A phenylalanine in a loop just ahead of a helix is the most distinctive residue of this site, offering a binder a broad, nonpolar ring to rest against. It belongs to the target, an SDR family oxidoreductase from Rhodobacterales, and the binder is a 126-residue nanobody.

Target sequence: MKCENGRCGFAARRLARRPARPDRSRRAARPGPDPCPGAAGNSLCGAEHGMCRGAGDARLINAILDVASRHGRLDVVHSHAGVQVAGRLDQIDVKQLDLSWRLNVRAPFLAAQAAMRVMAPAGQGSIIVTASNSGVQHDRQMIAYCTTKHAVIAMVRQIAVDFAGAGIRCNALCPGFIDTPFNAGFEHQMGGRRELERYIKQNIPMGRWDRPDEIAEAIVYLASDKSSFMTGHALVIDGAKSL

Starting nanobody: QVQLVESGGGPVEAGGSLRLSCAASGRISDNTALAWFRQAPGKEREFLSVLHWGSGSTSIADSVKGRFTMSRDPAKITVYLQMNGLKPEDTAVYYCAANPGGYFMGLDNPEIYDDWGQGTQVTVSS

Here is the predicted structure of the unmutated complex.
Amino acid sequence: MKCENGRCGFAARRLARRPARPDRSRRAARPGPDPCPGAAGNSLCGAEHGMCRGAGDARLINAILDVASRHGRLDVVHSHAGVQVAGRLDQIDVKQLDLSWRLNVRAPFLAAQAAMRVMAPAGQGSIIVTASNSGVQHDRQMIAYCTTKHAVIAMVRQIAVDFAGAGIRCNALCPGFIDTPFNAGFEHQMGGRRELERYIKQNIPMGRWDRPDEIAEAIVYLASDKSSFMTGHALVIDGAKSL
Amino acid sequence: QVQLVESGGGPVEAGGSLRLSCAASGRISDNTALAWFRQAPGKEREFLSVLHWGSGSTSIADSVKGRFTMSRDPAKITVYLQMNGLKPEDTAVYYCAANPGGYFMGLDNPEIYDDWGQGTQVTVSS
Repeated sequence: MKCENGRCGFAARRLARRPARPDRSRRAARPGPDPCPGAAGNSLCGAEHGMCRGAGDARLINAILDVASRHGRLDVVHSHAGVQVAGRLDQIDVKQLDLSWRLNVRAPFLAAQAAMRVMAPAGQGSIIVTASNSGVQHDRQMIAYCTTKHAVIAMVRQIAVDFAGAGIRCNALCPGFIDTPFNAGFEHQMGGRRELERYIKQNIPMGRWDRPDEIAEAIVYLASDKSSFMTGHALVIDGAKSL
Repeated sequence: QVQLVESGGGPVEAGGSLRLSCAASGRISDNTALAWFRQAPGKEREFLSVLHWGSGSTSIADSVKGRFTMSRDPAKITVYLQMNGLKPEDTAVYYCAANPGGYFMGLDNPEIYDDWGQGTQVTVSS
């Protein structure tokens, strides 16, 4: 499954062998079910994408198991799917709520469940779920998004405590405001690009957007042995926006 | 409640070009997202591109980046999909879809789009 910039995806990855230190060349390549990049829910590890279409749970589960079968192992799964719909309690309809739960919470649950069938017997694995800084703070008029991103972080923490003894790590990635074409609604609401840039400078202490390559580096870190003692963590990368 | 009418499909030889049009009517606002999808026989709908109506900003799926581009004509309330370097694998029914806005992520998911056109067939011969 692939997603890119507002699209859904999952990826599963084989590591043929782990060096004493992680090598960036292991992030590479190709999908089949490799999750990926940015806040947008797609997957190359460093920028990979999967695709979610409400295609049913069997397709997601089978994609993960197919990678394990073809490669004889499964070392990393990165769940990057999601939707973000704006609205207050009195503005979000049930279709929007249900879709938010299905894509932001249920899909990562099913991906993690399928991955665990392979990782736990092998005694190793890293599960990465893209959440958001909206999972550790609240944003006005984002009830469906913030609720689901908090829920998925709770899920990550539960998987971590339950499977740490099996050698499995599970961490959430929490990006902030990433510059994509689909921020154009913000741009219009702010009165143009200049006003949006002023908002960013005023509201993000580091004074700028996240870059997709910064998010990709964090995914590589969480996938690699360099984070070997990190599990159950919500890794926030938002330029201190949520503080 | 946006009505969408696609046109411009048809047969084309491999390597050729087509421009699809989607004329929109009804309630269009600055926050409206207009998207192109396609569906090949026996496959699910595939996201191709999306345009934010107010700004004209676009995003293109990786699978067609470099070959397909999306644009708009505000006077005609119409969006276009320019398709170059067409391959037999591009054979599909092409759909235009609209969402009234409010989504910042998940725009490649067909389930967020409330209004759909009837589709236009593109057939690429080898």

Numbering runs sequentially along each chain, without an antibody scheme. That phenylalanine is the target's Phe182, and the nanobody's CDR2 initially rests on it, while CDR3 forms backbone hydrogen bonds with the target's Gln84 and Ala86. Nothing here is measured in a lab: every structure is computed, and every effect is judged from the predicted interface.

Each round modifies the current lead, at first the starting nanobody. Edited residues are always the binder's, and the residues they touch are the target's.

## Round 1: position 108

The edit is aspartate 108 to tyrosine, in CDR3, where the aspartate forms a salt bridge with the target's Arg7. Predicted affinity decreases, and the edit is dropped. No reliable pose emerges, but tyrosine may be giving up the charge pair without finding a compensating contact.

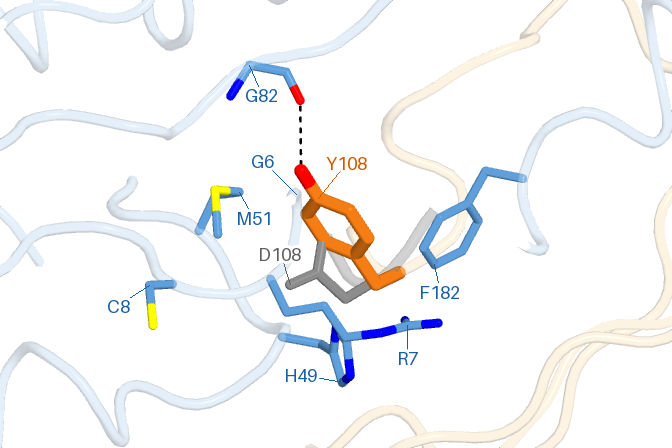
Aspartate 108 to tyrosine near Arg7 and Phe182, with the old side chain gray, the new one orange and target residues blue. The close-ups each come from a single predicted structure, whose polar contacts are dashed; the text goes by what most predictions agree on, which may be fewer bonds.

## Round 2: positions 102 and 114

Two CDR3 edits come together: glycine 102 to tryptophan and aspartate 114 to alanine. Gly102 hydrogen-bonds to Ala86, backbone to backbone, while Asp114 has no consistent partner. The pair decreases predicted affinity and is discarded. The pose is uncertain; a bulky ring could hinder that close backbone approach, though neither edit is isolated.

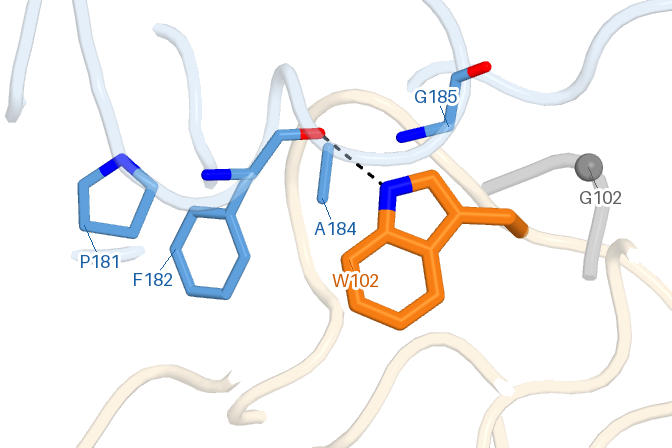
Glycine 102 to tryptophan, with the target's Pro181, Phe182, Ala184 and Gly185.

## Round 3: positions 57, 103 and 111

This round changes serine 57 to tryptophan in CDR2, and tyrosine 103 to leucine and glutamate 111 to leucine in CDR3. Ser57 grazes Ala184, Tyr103 lies against Val83 and Val85, and Glu111 touches Leu99 and pairs with Arg102.

Predicted affinity decreases sharply, so none is kept. The model cannot place this variant confidently. Losing an aromatic surface and a salt bridge at once is a plausible cause.

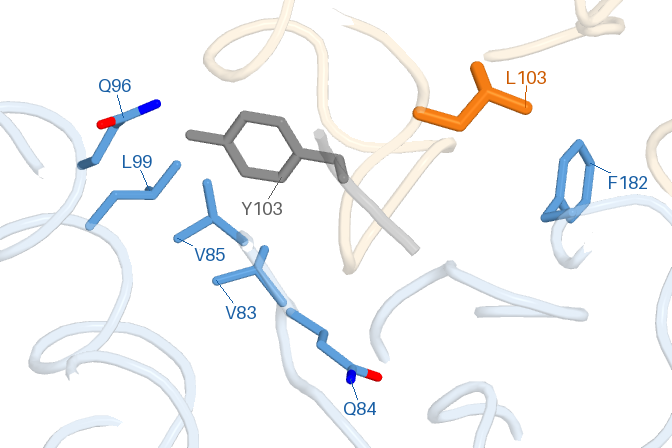
Tyrosine 103 to leucine, overlaid on the earlier pose near the target's Val83 and Val85.

## Round 4: positions 105, 111 and 112

The CDR3 edits are methionine 105 to glutamine, glutamate 111 to tyrosine and isoleucine 112 to tryptophan. Met105 contacts Ala40, Gly82, Val83, Gln84 and Tyr145, Glu111 pairs with Arg102, and Ile112 brushes Leu99.

A large decrease in predicted affinity leaves the current lead in place. With no dependable pose, the cause is open, but two adjacent rings might crowd the helix carrying Leu99.

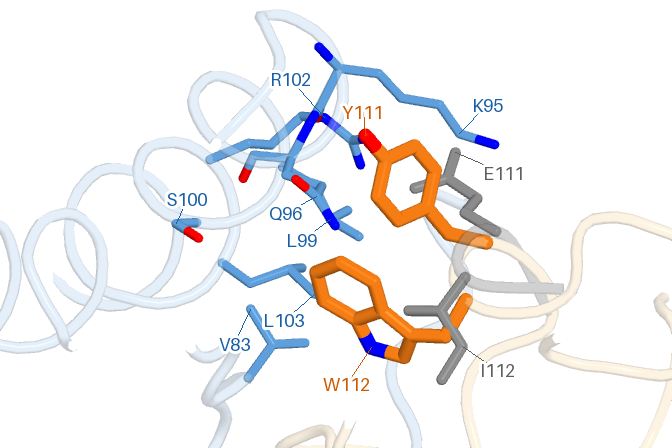
Glutamate 111 to tyrosine and isoleucine 112 to tryptophan, overlaid on the earlier pose near Leu99 and Arg102.

## Round 5: position 104

Next is phenylalanine 104 to valine. This CDR3 ring rests on Gln84, Met142 and Phe186, and its backbone bonds to that of Gln84. Predicted affinity increases, and the variant becomes the current lead.

Valine keeps the backbone bond and touches Gln84, Gly185, Phe186 and Gln189. The nanobody shifts: its Ser55 gains a hydrogen bond to His188, Ser59 bonds to the Ala184 backbone, and Tyr103 reaches Gln96, while Met105 leaves Gly82 and Val83. The smaller side chain probably lets both loops settle better against the target.

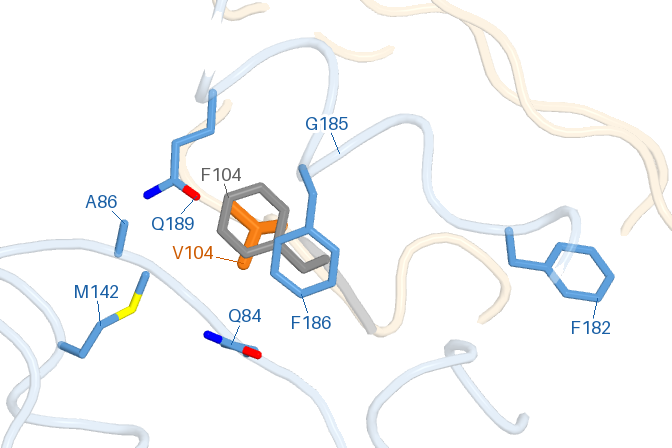
Phenylalanine 104 to valine among the target's Gln84, Met142, Phe186 and Gln189.

## Round 6: positions 105 and 107

Methionine 105 to isoleucine is paired with leucine 107 to arginine, both in CDR3. Met105 bonds to the Gln84 backbone and touches Tyr145; Leu107 only skims Gly185. Predicted affinity decreases steeply, and both are set aside. No trustworthy pose results. Branching near the bonded backbone, or a poorly accommodated charge, could be responsible.

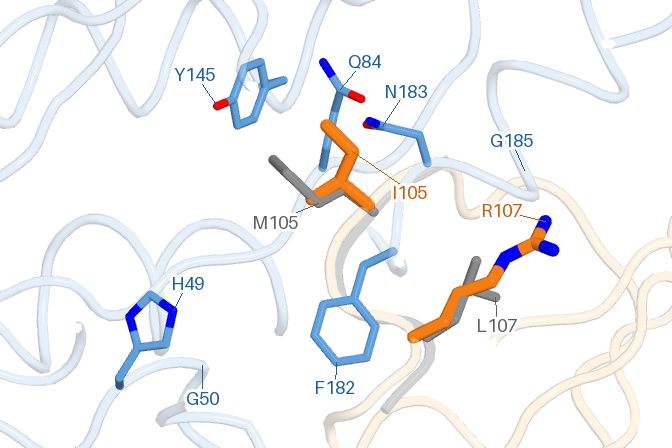
Methionine 105 to isoleucine and leucine 107 to arginine near Gln84, Tyr145 and Gly185.

## Round 7: positions 55, 57 and 106

Serine 55 to glycine and serine 57 to alanine in CDR2 accompany glycine 106 to aspartate in CDR3. Ser55 hydrogen-bonds to His188, Ser57 rests on Ala184, and Gly106 lightly touches Gly82 and Val83. The result is a large decrease in predicted affinity, with nothing retained.

The pose moves. Gly55 merely grazes His188, Ala57 brushes Glu187, and Asp106 meets nonpolar Val83. CDR3 gains some contacts, but the binder's His52 leaves Ala184 and Gly185, and Ser59 leaves Phe182. This loosening of CDR2 may outweigh the gains.

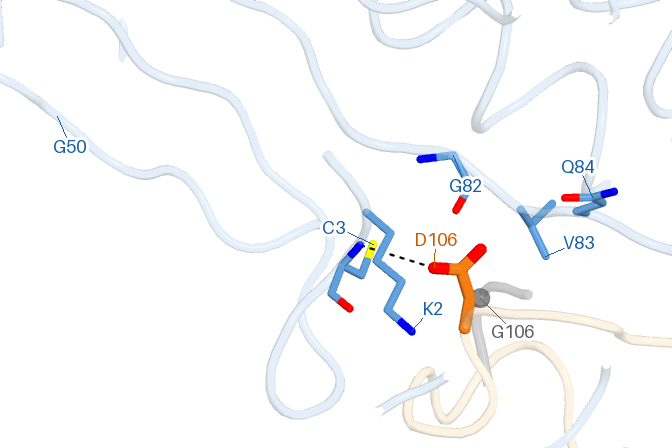
Glycine 106 to aspartate beside the target's Gly82, Val83 and Gln84.

## Round 8: positions 109 and 110

The edits are asparagine 109 to glutamine and proline 110 to lysine, in CDR3. Asn109 has faint contact with Gly50, Val83 and Leu103, and Pro110 has no regular partner. Predicted affinity is essentially unchanged, so the current lead stays. Gln109 rests on Val83 and Leu103, but its polar tip probably gains little there, and Lys110 finds no lasting contact.

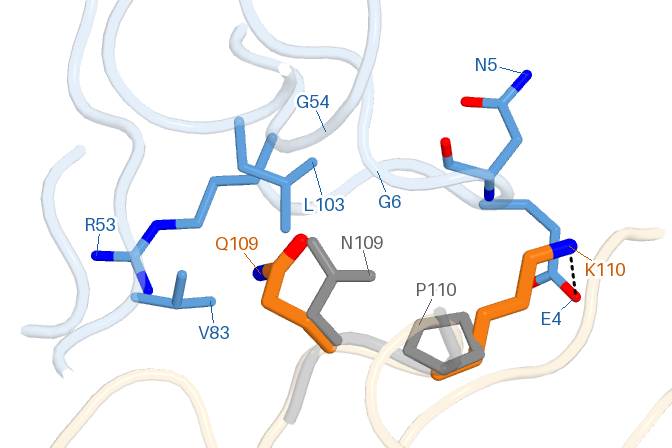
Asparagine 109 to glutamine and proline 110 to lysine near Val83 and Leu103.

## Round 9: positions 59 and 105

Serine 59 to aspartate, in CDR2, comes with methionine 105 to glutamine. Ser59 touches Phe182 and bonds to the backbone of Pro181 and Ala184; Met105 holds Gln84 and touches Tyr145. Together they increase predicted affinity, and both carry forward.

Asp59 rests on Phe182 and Ala184 and bonds to the backbone of Asn183 and Ala184. Its carboxylate likely suits the backbone NH groups exposed where a helix begins. Gln105 keeps the Gln84 bond and trades Tyr145 for Phe186. Credit cannot be divided, but round 4 evidently did not rule out glutamine.

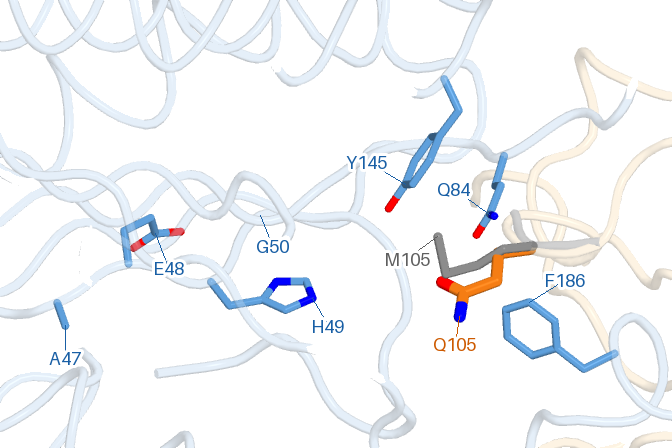
Methionine 105 to glutamine near the target's Gln84, Tyr145 and Phe186.

## Round 10: positions 108 and 109

Here the edits are aspartate 108 to tryptophan and asparagine 109 to tryptophan. Asp108 now simply lies against Arg7, and Asn109 skims Cys8, Cys52, Gly54 and Leu103. Predicted affinity increases, giving a new current lead.

Trp108 meets Phe182. Trp109 spreads across Cys52, Arg53, Ala81 and Leu103 and hydrogen-bonds to the Gly82 backbone. The binder's Tyr103 gains Leu99, although Glu111 loses its salt bridge and Gln105 stops packing against Gln84. The added buried surface probably outweighs those losses, but neither tryptophan is tested alone.

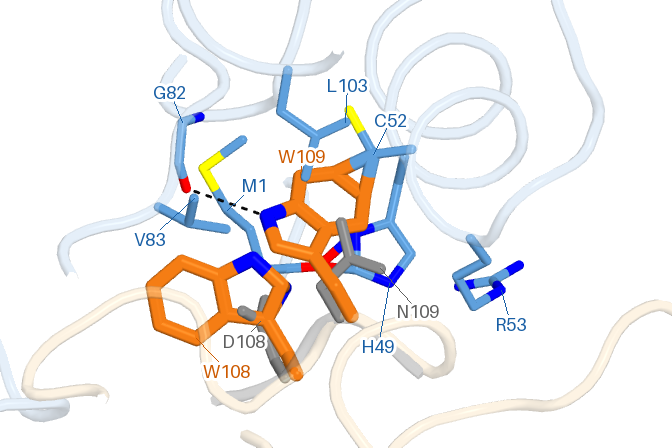
Aspartate 108 and asparagine 109, each changed to tryptophan, near Cys52, Arg53, Gly82 and Leu103.

## Round 11: positions 55, 103 and 110

This variant combines serine 55 to aspartate, tyrosine 103 to aspartate and proline 110 to arginine. Ser55 bonds to His188, Tyr103 covers Val83, Val85, Gln96 and Leu99, and Pro110 remains unengaged.

Predicted affinity decreases greatly, and all three are dropped. The pose is unresolved. As in round 3, removing the ring at 103 may leave a largely nonpolar patch poorly covered.

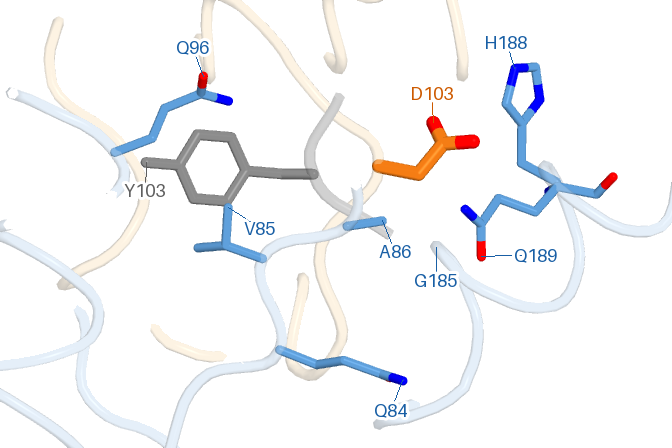
Tyrosine 103 to aspartate, with the target's Gln84, Val85 and Gln96.

## Round 12: position 99

The edit is asparagine 99 to aspartate, at a CDR3 position with no persistent target contact. Predicted affinity holds about level, and the edit is not adopted. Asp99 also lacks a partner, which probably explains the indifference. Elsewhere, the binder's Gly101 gains a bond to Gln96 and Trp109 loses Ala81.

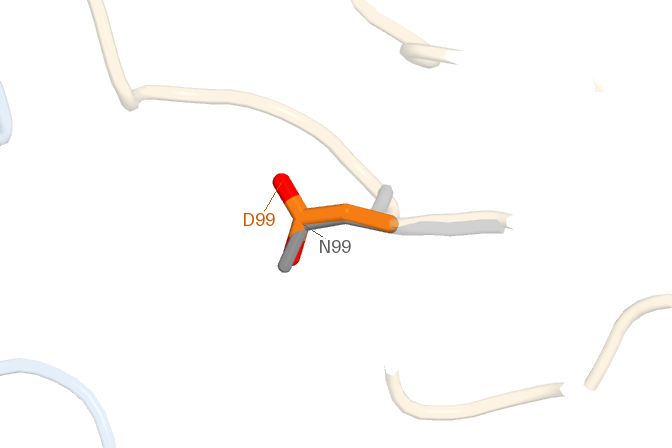
Asparagine 99 to aspartate, with no target residue close enough to draw.

## Round 13: positions 59 and 102

Aspartate 59 to serine is combined with glycine 102 to aspartate. Asp59 bonds to the backbone of Asn183 and Ala184, and Gly102 to that of Ala86. These edits decrease predicted affinity substantially and are discarded.

Ser59 retains only Phe182, while Asp102 keeps the Ala86 bond and adds one to Gln96. The pose shifts, and the binder's Asp30, Asn31 and Ser55 all lose hydrogen bonds to His188. This fits an anchoring role for Asp59, although replacing the glycine could also contribute.

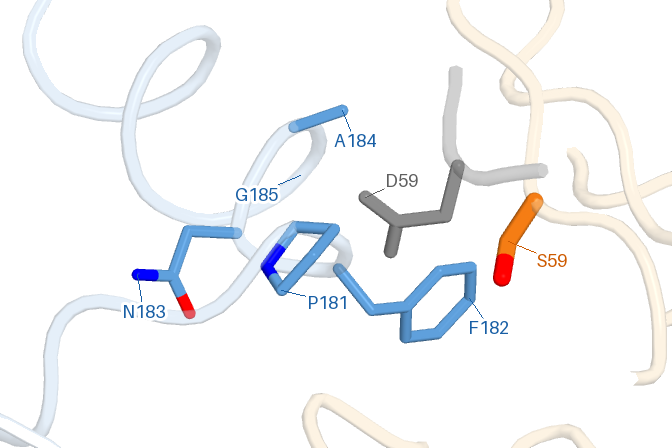
Aspartate 59 to serine beside the target's Phe182, Asn183 and Ala184.

## Round 14: position 114

The edit is aspartate 114 to isoleucine. In the current lead, this aspartate forms a salt bridge with Lys95. Predicted affinity decreases heavily, so the aspartate stays. No convincing pose is found; isoleucine presumably removes the charge pair and supplies too little contact in return.

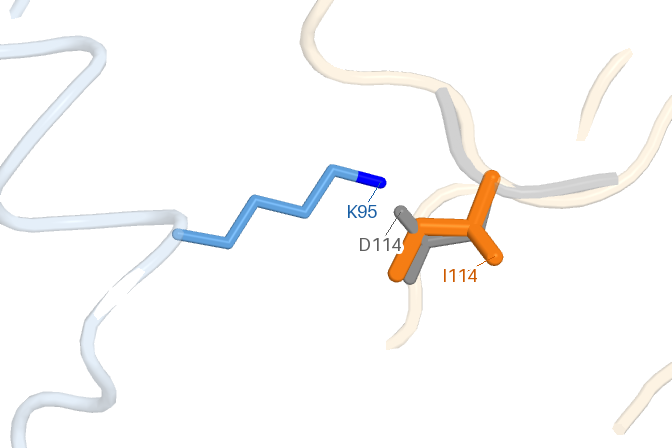
Aspartate 114 to isoleucine, overlaid on the earlier pose beside the target's Lys95.

## Round 15: positions 101 and 114

Glycine 101 to threonine joins aspartate 114 to glycine, both in CDR3. Gly101 just reaches Gln96, and Asp114 pairs with Lys95. A large decrease in predicted affinity follows, and neither is kept.

Thr101 presses against Gln96, but Gly114 has no stable contact. The binder's Gln105 regains packing on Gln84, while Trp108 leaves Phe182 and Glu111 leaves Leu99. Abandoning Lys95 is a likely cost, though threonine may also disturb the loop.

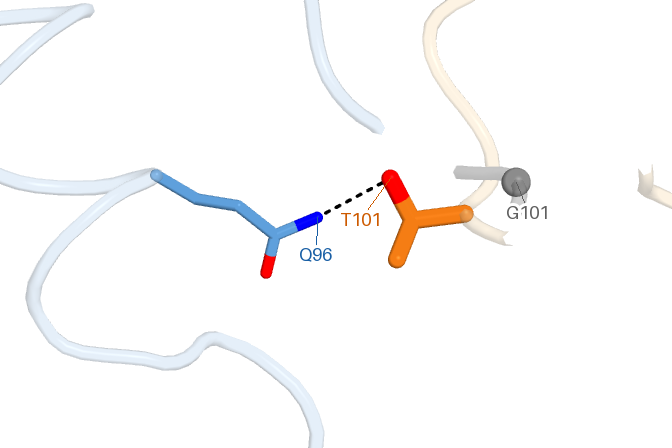
Glycine 101 to threonine next to the target's Gln96.

## Round 16: positions 52, 112 and 114

The edits are histidine 52 to phenylalanine in CDR2, isoleucine 112 to valine and aspartate 114 to tryptophan. His52 contacts Ala184, Gly185 and His188, Ile112 rests on Leu99, and Asp114 pairs with Lys95. Predicted affinity increases, and this variant takes over as the current lead.

Phe52 keeps the same partners, Val112 brushes Val83 and Leu99, and Trp114 lies against Asp93 and Lys95. As the pose adjusts, the binder's Gly101 bonds to Gln96 and Trp108 leaves Phe182. A broad ring along the lysine may replace the salt bridge in a way that alanine, isoleucine and glycine cannot, but no edit here earns individual credit.

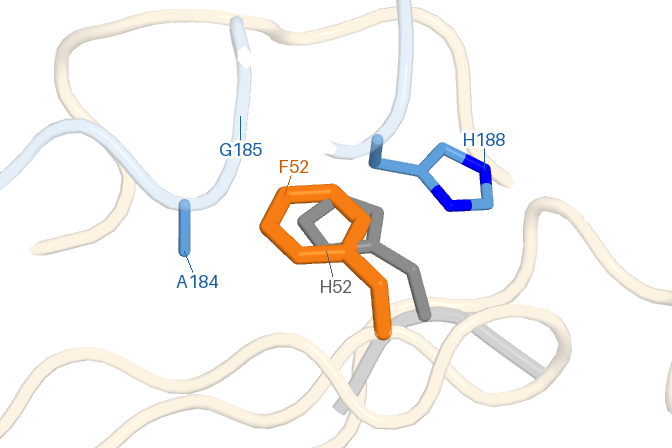
Histidine 52 to phenylalanine against the target's Ala184, Gly185 and His188.

## Round 17: positions 57 and 101

Serine 57 to aspartate comes with glycine 101 to asparagine. Ser57 rests on Ala184, and the Gly101 backbone bonds to Gln96. Predicted affinity decreases sharply, and both are dropped. There is no reliable pose to inspect. Both positions may need their original small residues, though neither is ever edited alone.

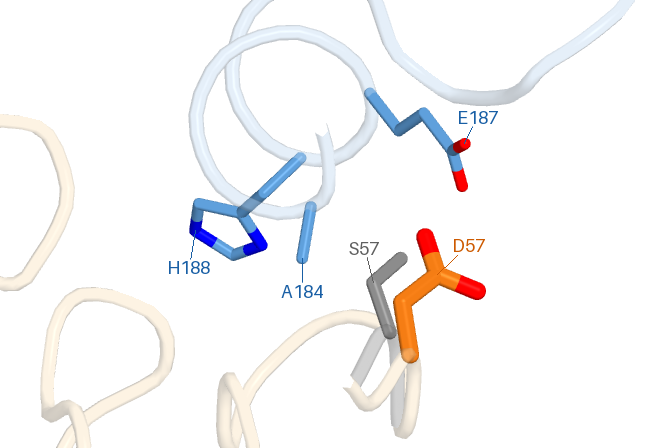
Serine 57 to aspartate, overlaid on the earlier pose near Ala184, Glu187 and His188.

## The resulting design

The best design overall comes from round 16 and carries the edits of rounds 5, 9, 10 and 16. Its predicted affinity is far above the starting nanobody's, and its interface is modelled with confidence.

Final sequence: QVQLVESGGGPVEAGGSLRLSCAASGRISDNTALAWFRQAPGKEREFLSVLFWGSGSTDIADSVKGRFTMSRDPAKITVYLQMNGLKPEDTAVYYCAANPGGYVQGLWWPEVYWDWGQGTQVTVSS

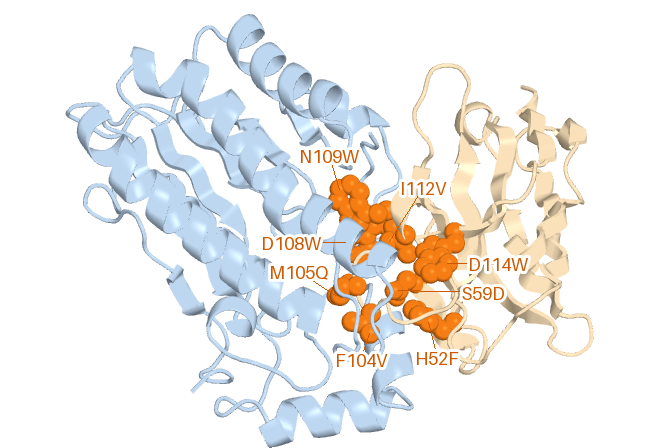
The whole final complex, with the target pale blue, the binder pale orange and side chains that differ from the start as orange spheres.

## What this target wants

The predictions favor a CDR3 whose backbone bonds to the target's Gln84 and Ala86 through binder positions 102, 104 and 105. Compact valine is preferred to phenylalanine at 104, the only gain traced to a single edit. Around it, the favored binder keeps glycines at 101 and 102, tyrosine at 103 over Val83, Val85 and Leu99, and glutamine at 105 against Phe186. Tryptophan at 109 covers the surface by Ala81 and Leu103, while 114 engages Lys95 through a salt bridge or a broad ring.

Along the target's stretch from Phe182 to His188, the predictions favor aspartate at binder position 59 for backbone hydrogen bonds, a ring at 52, and serines at 55 and 57, with Ser55 bonding to His188. Outside the CDRs, the binder's Glu44 retains its salt bridge to the target's Arg59.

They argue against leaving Lys95 without a partner and, more tentatively because those edits come in groups, against removing the ring at 103, enlarging the two glycines or loosening the hold on His188.